# Side-chain requirements for a minibinder against a DUF4180 domain-containing protein

A surface that mixes aromatic rings with charged and polar groups poses two chemical problems at once. A binder must shield the nonpolar faces from water, yet offer a hydrogen bond or counter-charge to any polar group it buries along the way. The site examined here, on a DUF4180 domain-containing protein from Deinococcaceae, is such a surface, formed by helices and adjoining loops.

Target sequence: MNHRIVQVGDQTYIEVTSSGTSLATEQDALDLIALSWEKGIPLLLLHRDVFTDAFFQLRSGVAGAVLQKFSNYNLKVAAIIPDRSSQHARFQELVGETSRGRTFAVFDARAAAEAWLLG

The starting design is a helical minibinder of 82 residues with no reliably modelled position on the target.

Starting sequence: QRRRARSAALRRLRRLYRRNQGRIEDIAADFSNPRVLRRFRRRNGAQSRRIIRVFRLALAVARMLGFEELAERLERILERLQ

The predicted pose of the binder on its target:
């Protein structure tokens, strides 16, 4: 998976992009969690291209399972998905349904996502 | 009086376990996979210590409630994480 460590003041987070990374299964979530553990950084920023269409299909249960894994391991995760995308609205609905707003949140831009992660 | 105190403590521990049971069982199932366990054996900061504390609490509760299979599984996981 493609990632980099981002430093903002004295805080850090892991930024993740798609090339070789996909959130289609619980094992994919565990791979990200293992990366978080290896680096000692519980804050993740995920770009839109990390998510597959299967993730957004609510009937598949994929998104719920992934978010549950993040919550189980005490991660804080922000996704950058522009608010004009239908996926943005689907994410907001999913977060509301699962009550995972402390663990996972969706933003239309990096600045808001970063402020929430660090804030 | 000792019976009441021990009984109250046991009830509190059972409530704590039930509140976290799904999470504890899910994490224990994940760590049954050797690939996951190997990735998580590395030392890391505060997050690793938090998960270890959750496992230690779960182990203490499992022992007090007589969940021997769960306790043995949690012991093996803790030995490999520490």
């Amino acid at each position: 998976m493609n990632h980099r460590i981002v430093q903002v003041g004295d805080q850090t987070y892991i930024e993740v992009t798609s090339s070789g990374t996909s959130l289609a299964t619980e094992q994919d979530a565990l791979d990200l969690i293992a990366l978080s553990w290896e680096k000692g950084i519980p804050l993740l920023l995920l770009h839109r291209d990390v998510f597959t269409d299967a993730f957004f299909q609510l009937r598949s249960g994929v998104a719920g399972a992934v978010l549950q894994k993040f919550s189980n391991y005490n991660l804080k995760v922000a996704a950058i998905i522009p608010d004009r995308s239908s996926q943005h609205a689907r994410f907001q609905e999913l977060v509301g349904e699962t009550s995972r707003g402390r663990t996972f949140a969706v933003f239309d831009a990096r600045a808001a996502a970063e402020a929430w992660l660090l804030g | 009086q000792r019976r009441r105190a021990r009984s109250a403590a046991l009830r509190r521990l059972r409530r704590l376990y039930r509140r976290n049971q799904g999470r504890i069982e899910d994490i224990a199932a994940d760590f049954s996979n050797p690939r996951v366990l190997r990735r998580f054996r590395r030392r890391n900061g505060a997050q690793s210590r938090r998960i270890i504390r959750v496992f230690r609490l779960a182990l203490a509760v499992a022992r007090m409630l007589g969940f021997e299979e769960l306790a043995e599984r949690l012991e093996r996981i803790l030995e490999r994480l520490q």

All structures and effects described here are computed, by comparing modelled interfaces, and none is measured. Each candidate is made from, and compared with, the best design so far, called the parent. Mutations always refer to the binder.

## 1. R35Y

The first candidate replaces Arg35, in the binder's second helix, with tyrosine. The arginine has no assignable partner, since the parent's placement is uncertain. Predicted affinity stays about the same, and the starting design remains the parent. Tyr35 only grazes the target's Asp31, apparently too little to anchor the binder.

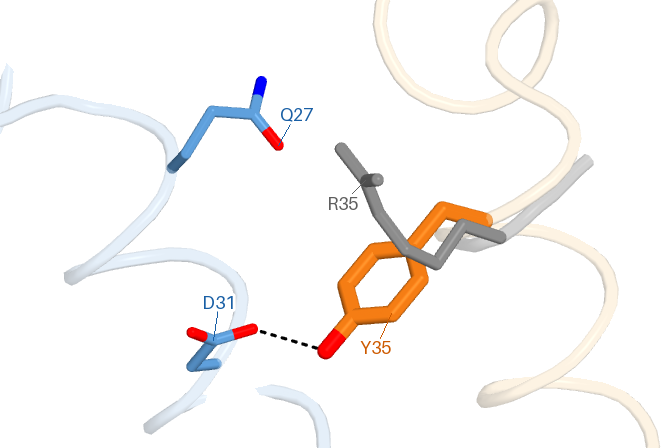
R35Y near target Gln27 and Asp31, with the old side chain in gray, the new one in orange and target residues in blue. Only one of the repeated predictions is pictured each time, with dashes for its possible hydrogen bonds; the description keeps to bonds found in a majority of the models.

## 2. F40L/I51V

Two hydrophobic residues shrink: Phe40 in the second helix and Ile51 in the third, neither with established contacts. Predicted affinity is essentially unchanged, so the pair is not kept. The candidate is no more securely placed than its parent, and the comparison therefore says little about what either position needs.

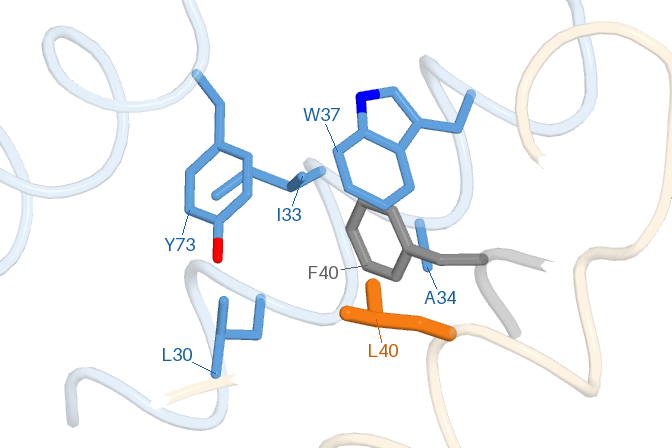
F40L with target Leu30, Ile33, Ala34, Trp37 and Tyr73.

## 3. F31H/S48R

Phe31 in the first helix becomes the more polar histidine, while Ser48 in the third becomes arginine. Again the old residues have no known partners. Predicted affinity falls, and the parent stands. With the binder's position still unresolved, contacts cannot explain the decline or assign it to either mutation.

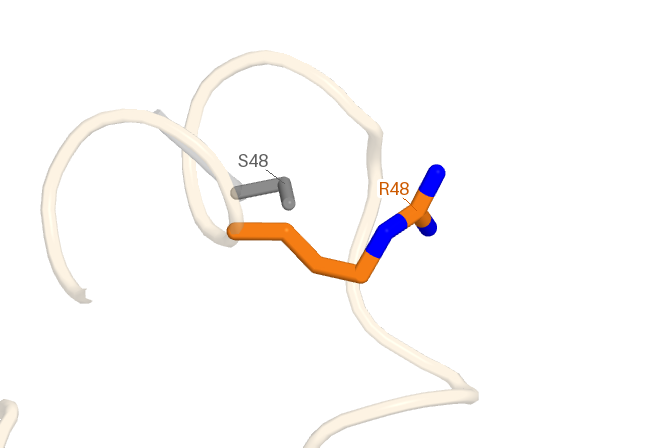
S48R, with the old binder laid onto the new pose and no target residue near enough to draw.

## 4. R39H/R43N

This candidate exchanges two arginines without defined contacts: Arg39 in the second helix and Arg43 in the following loop. Predicted affinity rises sharply, and the candidate becomes the parent.

The binder now has a defined position. His39 lies against the target's Ala34 and Trp37, and Asn43 also meets Trp37. Compact, largely neutral side chains may fit around this indole ring better than long cationic ones, and removing them may ease repulsion within an arginine-rich binder. Because the mutations arrive together, neither can be credited alone.

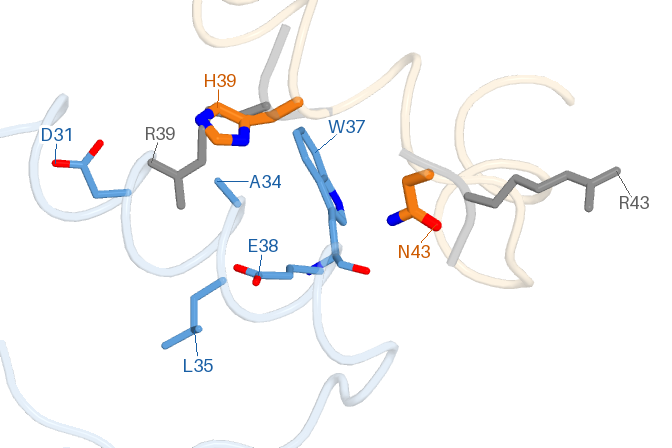
R39H/R43N with target Asp31, Ala34, Leu35, Trp37 and Glu38.

## 5. N43Y

Asn43, the loop residue resting against the target's Trp37, is enlarged to tyrosine. The result is a fall in predicted affinity, so asparagine stays. Tyr43 touches Trp37 and reaches target Glu38 as well, but the binder's Gln47 loses contact with target Pro42. The larger ring probably nudges the neighbouring helix out of its fit, costing more than the extra surface returns.

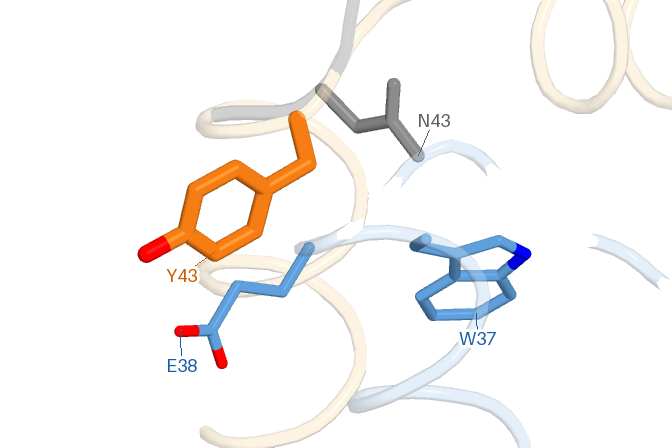
N43Y beside target Trp37 and Glu38.

## 6. R50A/I51S

Adjacent residues in the third helix are shortened. In the parent, Arg50 leans on the target's Asn74 and Ile51 on its Tyr73. Predicted affinity falls steeply, and the pair is discarded. The binder can no longer be placed with confidence. Stripping both side chains plausibly leaves this helix unsupported, although this candidate cannot separate their contributions.

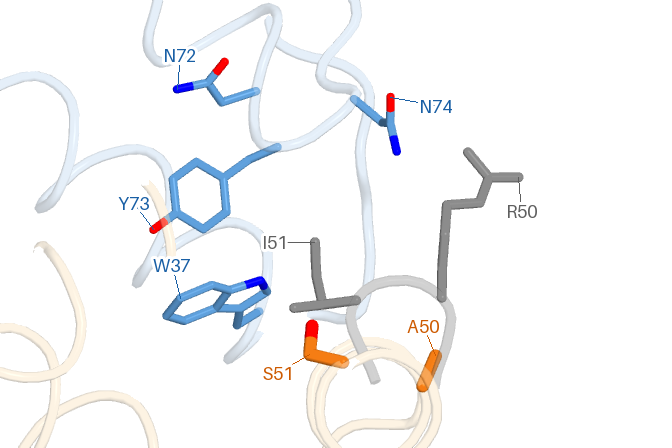
R50A/I51S with target Trp37, Asn72, Tyr73 and Asn74.

## 7. I27D

Ile27, in the first helix, sits against the target's Asn72 and Tyr73; here it becomes aspartate. A large fall in predicted affinity follows, and the parent is retained. No dependable binding geometry survives. The likely reason is that a carboxylate is costly to remove from water and cannot cover a tyrosine ring as a hydrocarbon side chain does.

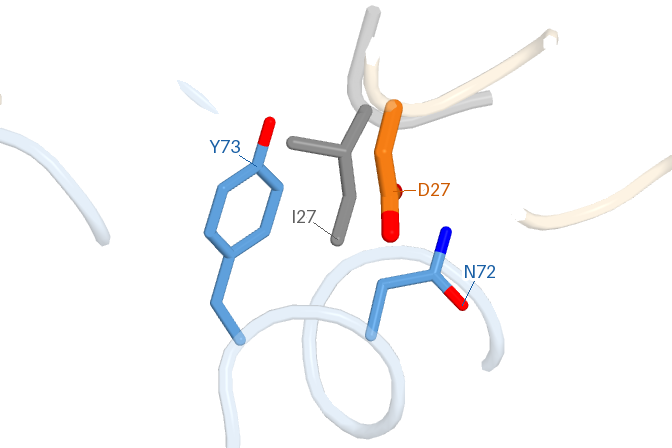
I27D near target Asn72 and Tyr73, with the variant laid onto the earlier design's pose.

## 8. Q47N

Gln47, in the third helix, hydrogen-bonds to the target's Ser36 and fits against Trp37 and Pro42. Asparagine keeps the amide but is one methylene shorter. Predicted affinity falls sharply, so glutamine stays. The modelled complex loses its defined arrangement, which suggests that reach matters: the shorter residue probably cannot meet the serine while also covering the nearby rings.

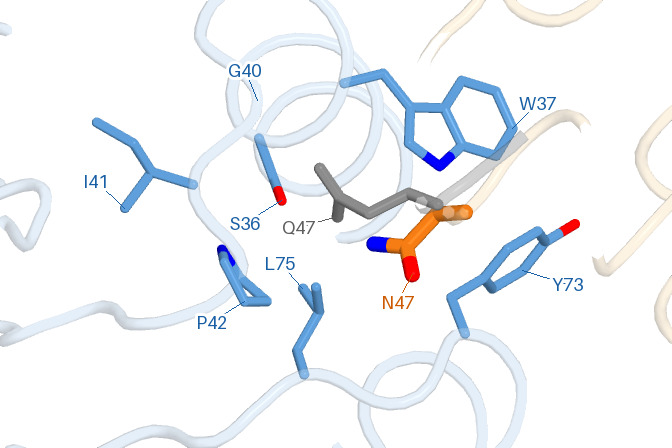
Q47N with target Ser36, Trp37, Gly40, Ile41, Pro42, Tyr73 and Leu75.

## 9. I51S

Ile51, which touches the target's Tyr73, now becomes serine while Arg50 is left intact. Predicted affinity again falls by a wide margin, and the mutation is rejected. The binder's placement becomes uncertain, presumably because a small hydroxyl side chain leaves the aromatic surface uncovered. I51S alone is thus enough to produce a loss like that of candidate 6, leaving the effect of R50A unknown.

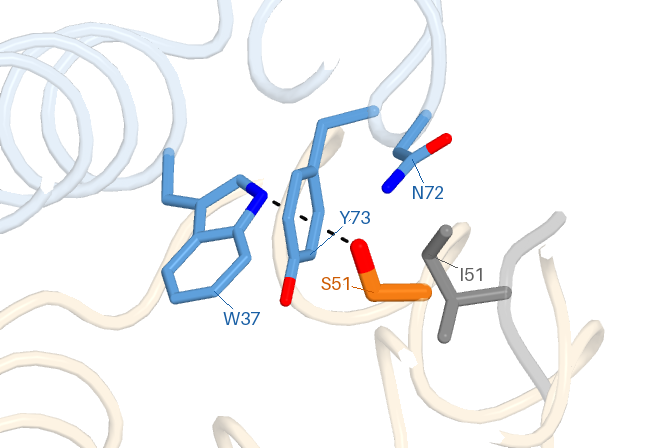
I51S with target Trp37, Asn72 and Tyr73.

## 10. R50P

Proline replaces Arg50, the third-helix neighbour of the target's Asn74. This candidate is set aside after a steep fall in predicted affinity. Pro50 makes only glancing contact with Asn74. Binder Asp26 gains a hydrogen bond to target Asn72 and binder Gln47 reaches target Gly40, but binder Asp30 leaves target Lys69. Proline lacks the backbone NH that a helix needs, so these scattered shifts may reflect a distorted third helix.

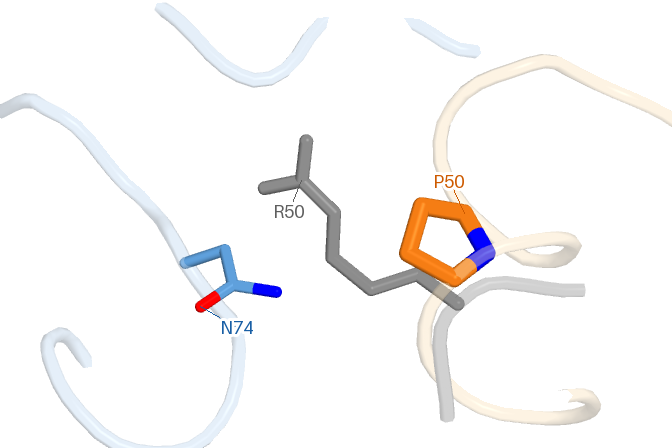
R50P beside target Asn74.

## 11. R50Y

The same arginine, with its contact to target Asn74, is exchanged for tyrosine. Predicted affinity falls, though less than with proline, and Arg50 is kept. Tyr50 still meets Asn74, while binder Phe31 gains contact with target Tyr73 and binder Gln47 settles against target Ser36. These contacts do not explain the loss; a flexible, charged residue may simply suit this polar spot better than a rigid ring.

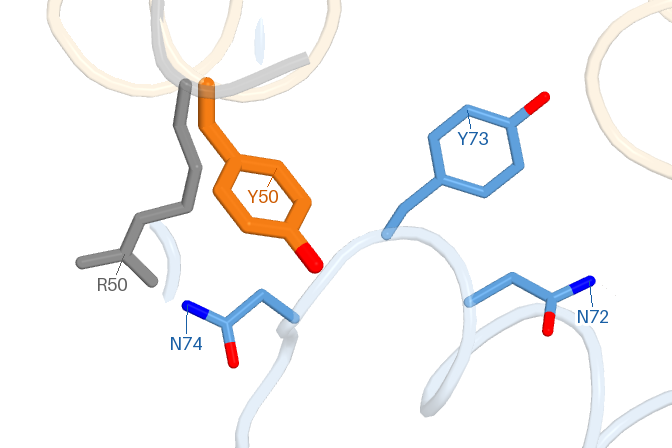
R50Y with target Asn72, Tyr73 and Asn74.

## 12. N43I/Q47W

Two binder amides become hydrophobic. Asn43 touches the target's Trp37, and Gln47 bonds to Ser36 while contacting Trp37 and Pro42. Predicted affinity falls heavily, leaving the parent in place.

Ile43 meets target Glu38 instead of Trp37, and Trp47 lies against target Trp37 and Gly40 without the serine hydrogen bond. Binder Arg35 and Ile51 gain contacts with target Gln27 and Trp37, respectively. However, binder Asp30, Phe40 and Arg50 part from target Lys69, Trp37 and Asn74, in that order. The added bulk seems to reseat the whole binder, though neither mutation can be singled out.

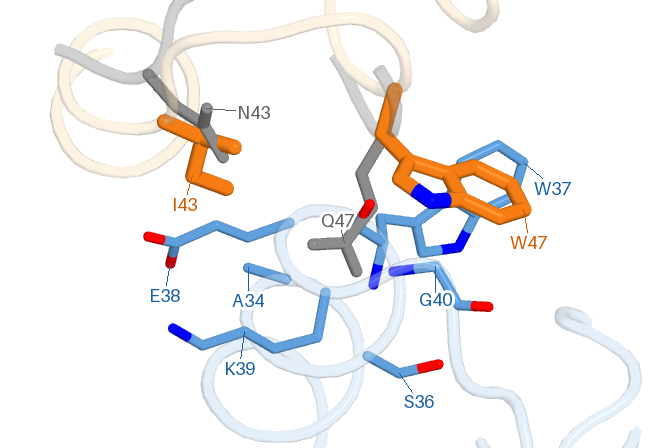
N43I/Q47W with target Ala34, Ser36, Trp37, Glu38, Lys39 and Gly40, the old binder being laid onto the new pose.

## 13. F40I/Q47N

Phe40, which rests on the target's Trp37, becomes isoleucine, and Gln47, the partner of target Ser36, Trp37 and Pro42, becomes asparagine. There is a large fall in predicted affinity, and neither mutation is carried forward. The binder lacks a reliable position. Since Q47N does this alone, the candidate shows only that F40I fails to rescue it.

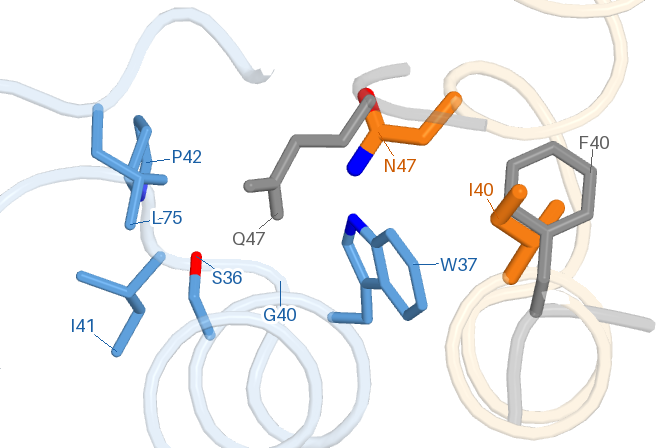
F40I/Q47N with target Ser36, Trp37, Gly40, Ile41, Pro42 and Leu75, the variant being laid onto the earlier design's pose.

## 14. F40L

Here the only mutation turns Phe40, in contact with target Trp37, into leucine. Predicted affinity falls markedly, so phenylalanine stays. The interface is no longer well defined, suggesting that hydrophobicity alone cannot replace a broad aromatic ring against the indole. The same mutation appears in the neutral candidate 2, but that parent had no settled interface to lose.

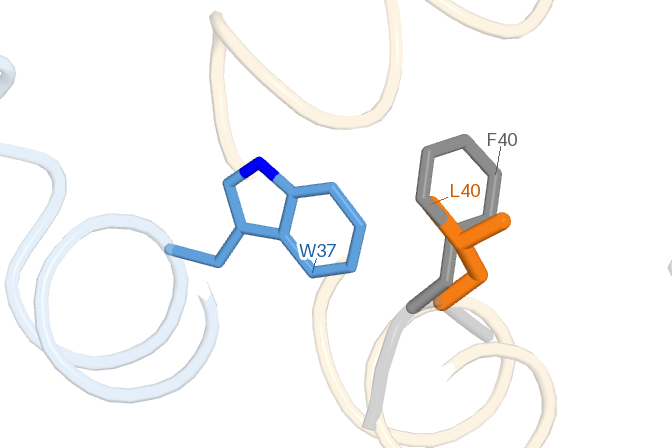
F40L beside target Trp37.

## 15. R23Q

Arg23, in the first helix, lies against the target's Asn72 and hydrogen-bonds both to its backbone and to Asn74. With glutamine in its place, predicted affinity falls, and the parent is unchanged. Gln23 preserves the Asn72 interactions but loses the bond to Asn74. Binder Ile51 gains contact with target Trp37, while binder Gln47 slips from target Pro42. Arginine's length and branched array of donors probably let it bridge the asparagines in a way glutamine cannot.

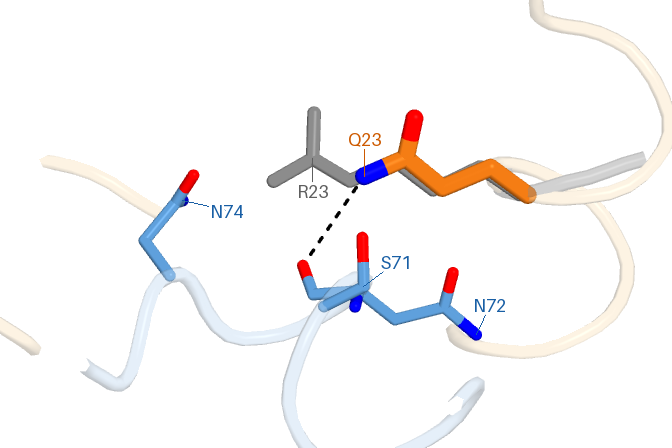
R23Q with target Ser71, Asn72 and Asn74.

## 16. R35Y/F40A

In the current parent, Arg35 forms a salt bridge with the target's Asp31 and Phe40 covers part of its Trp37. Replacing them with tyrosine and alanine makes predicted affinity fall sharply, and both mutations are dropped. The binder's position is again indeterminate. Given candidate 14, removal of the phenyl ring could suffice, so the value of the salt bridge remains unresolved.

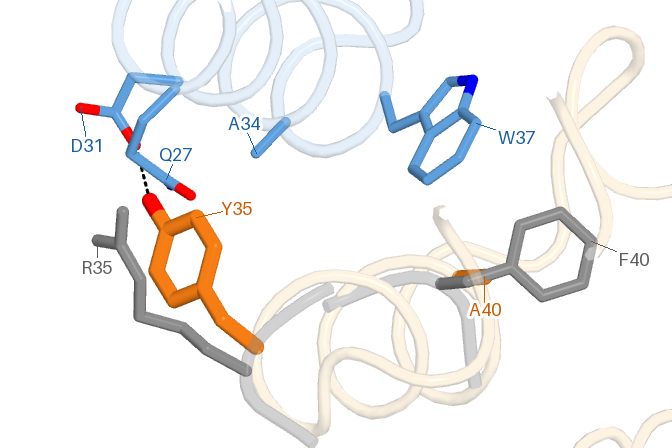
R35Y/F40A with target Gln27, Asp31, Ala34 and Trp37.

## 17. I27M

Ile27, against the target's Asn72 and Tyr73, is replaced by methionine, which is also nonpolar but longer and unbranched. Predicted affinity rises, and this candidate becomes the parent.

Met27 keeps the same partners. Nearby, binder Asp26 gains a salt bridge with target Lys69 and a hydrogen bond to target Asn72, and binder Asp30 closes against target Tyr73. Binder Arg50 loses its contact with target Asn74, so that contact appears dispensable. A flexible hydrophobic side chain probably lets the first helix settle closer while preserving the nonpolar cover that aspartate could not provide.

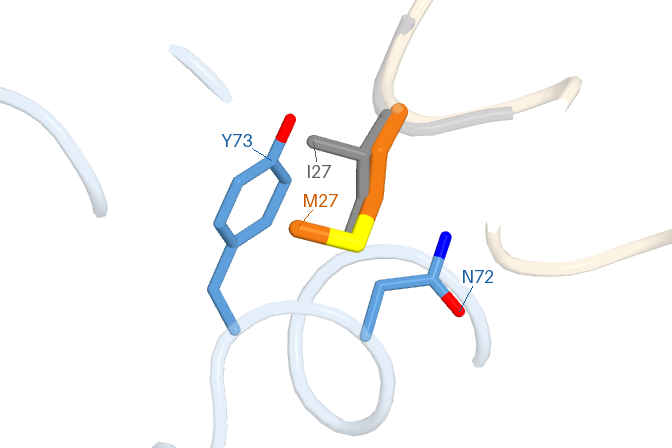
I27M with target Asn72 and Tyr73.

## The resulting design and the demands of the site

The best design overall is candidate 17, which carries I27M/R39H/R43N. Its predicted affinity is far above that of the start, and its interface is modelled with confidence.

Final sequence: QRRRARSAALRRLRRLYRRNQGRIEDMAADFSNPRVLRHFRRNNGAQSRRIIRVFRLALAVARMLGFEELAERLERILERLQ

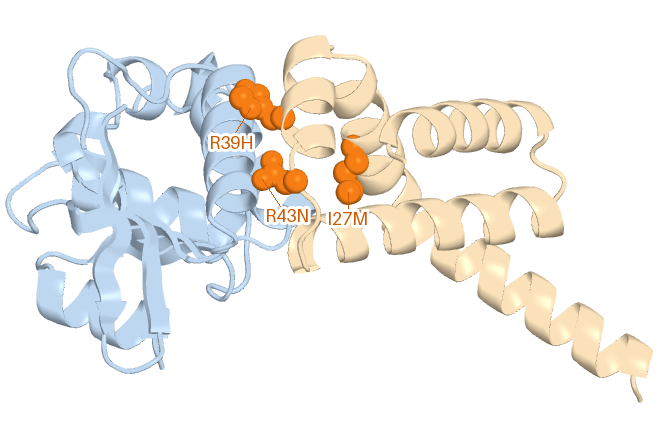
The final complex, with the target in pale blue, the binder in pale orange and side chains that differ from the start as orange spheres.

The predictions favor a binder that covers the target's Trp37 and Tyr73. Around Trp37, they favor aromatic Phe40, compact Asn43 and Gln47, which is long enough to bond to target Ser36. His39, introduced together with Asn43, rests on target Ala34. Against Tyr73, they favor nonpolar residues at binder positions 27 and 51, with methionine ahead of isoleucine at 27. Binder Phe31 and Ile51 each touch both rings, and Val36 meets target Leu30 and Trp37.

Polar partners surround this core. Arginine is preferred at binder position 23, beside target Asn72. Binder Asp26 and Asp30 pair with target Lys69, Arg35 with target Asp31, and Asn33 with target Gln27, although their individual contributions are not isolated on this interface.

The predictions disfavor aspartate at 27, serine at 51, leucine at 40, a shortened amide at 47, added bulk at 43, and proline or tyrosine at 50. Extra contacts alone do not ensure a predicted gain: the modelled site favors side chains that fit its aromatic surfaces while leaving the neighbouring polar interactions in place.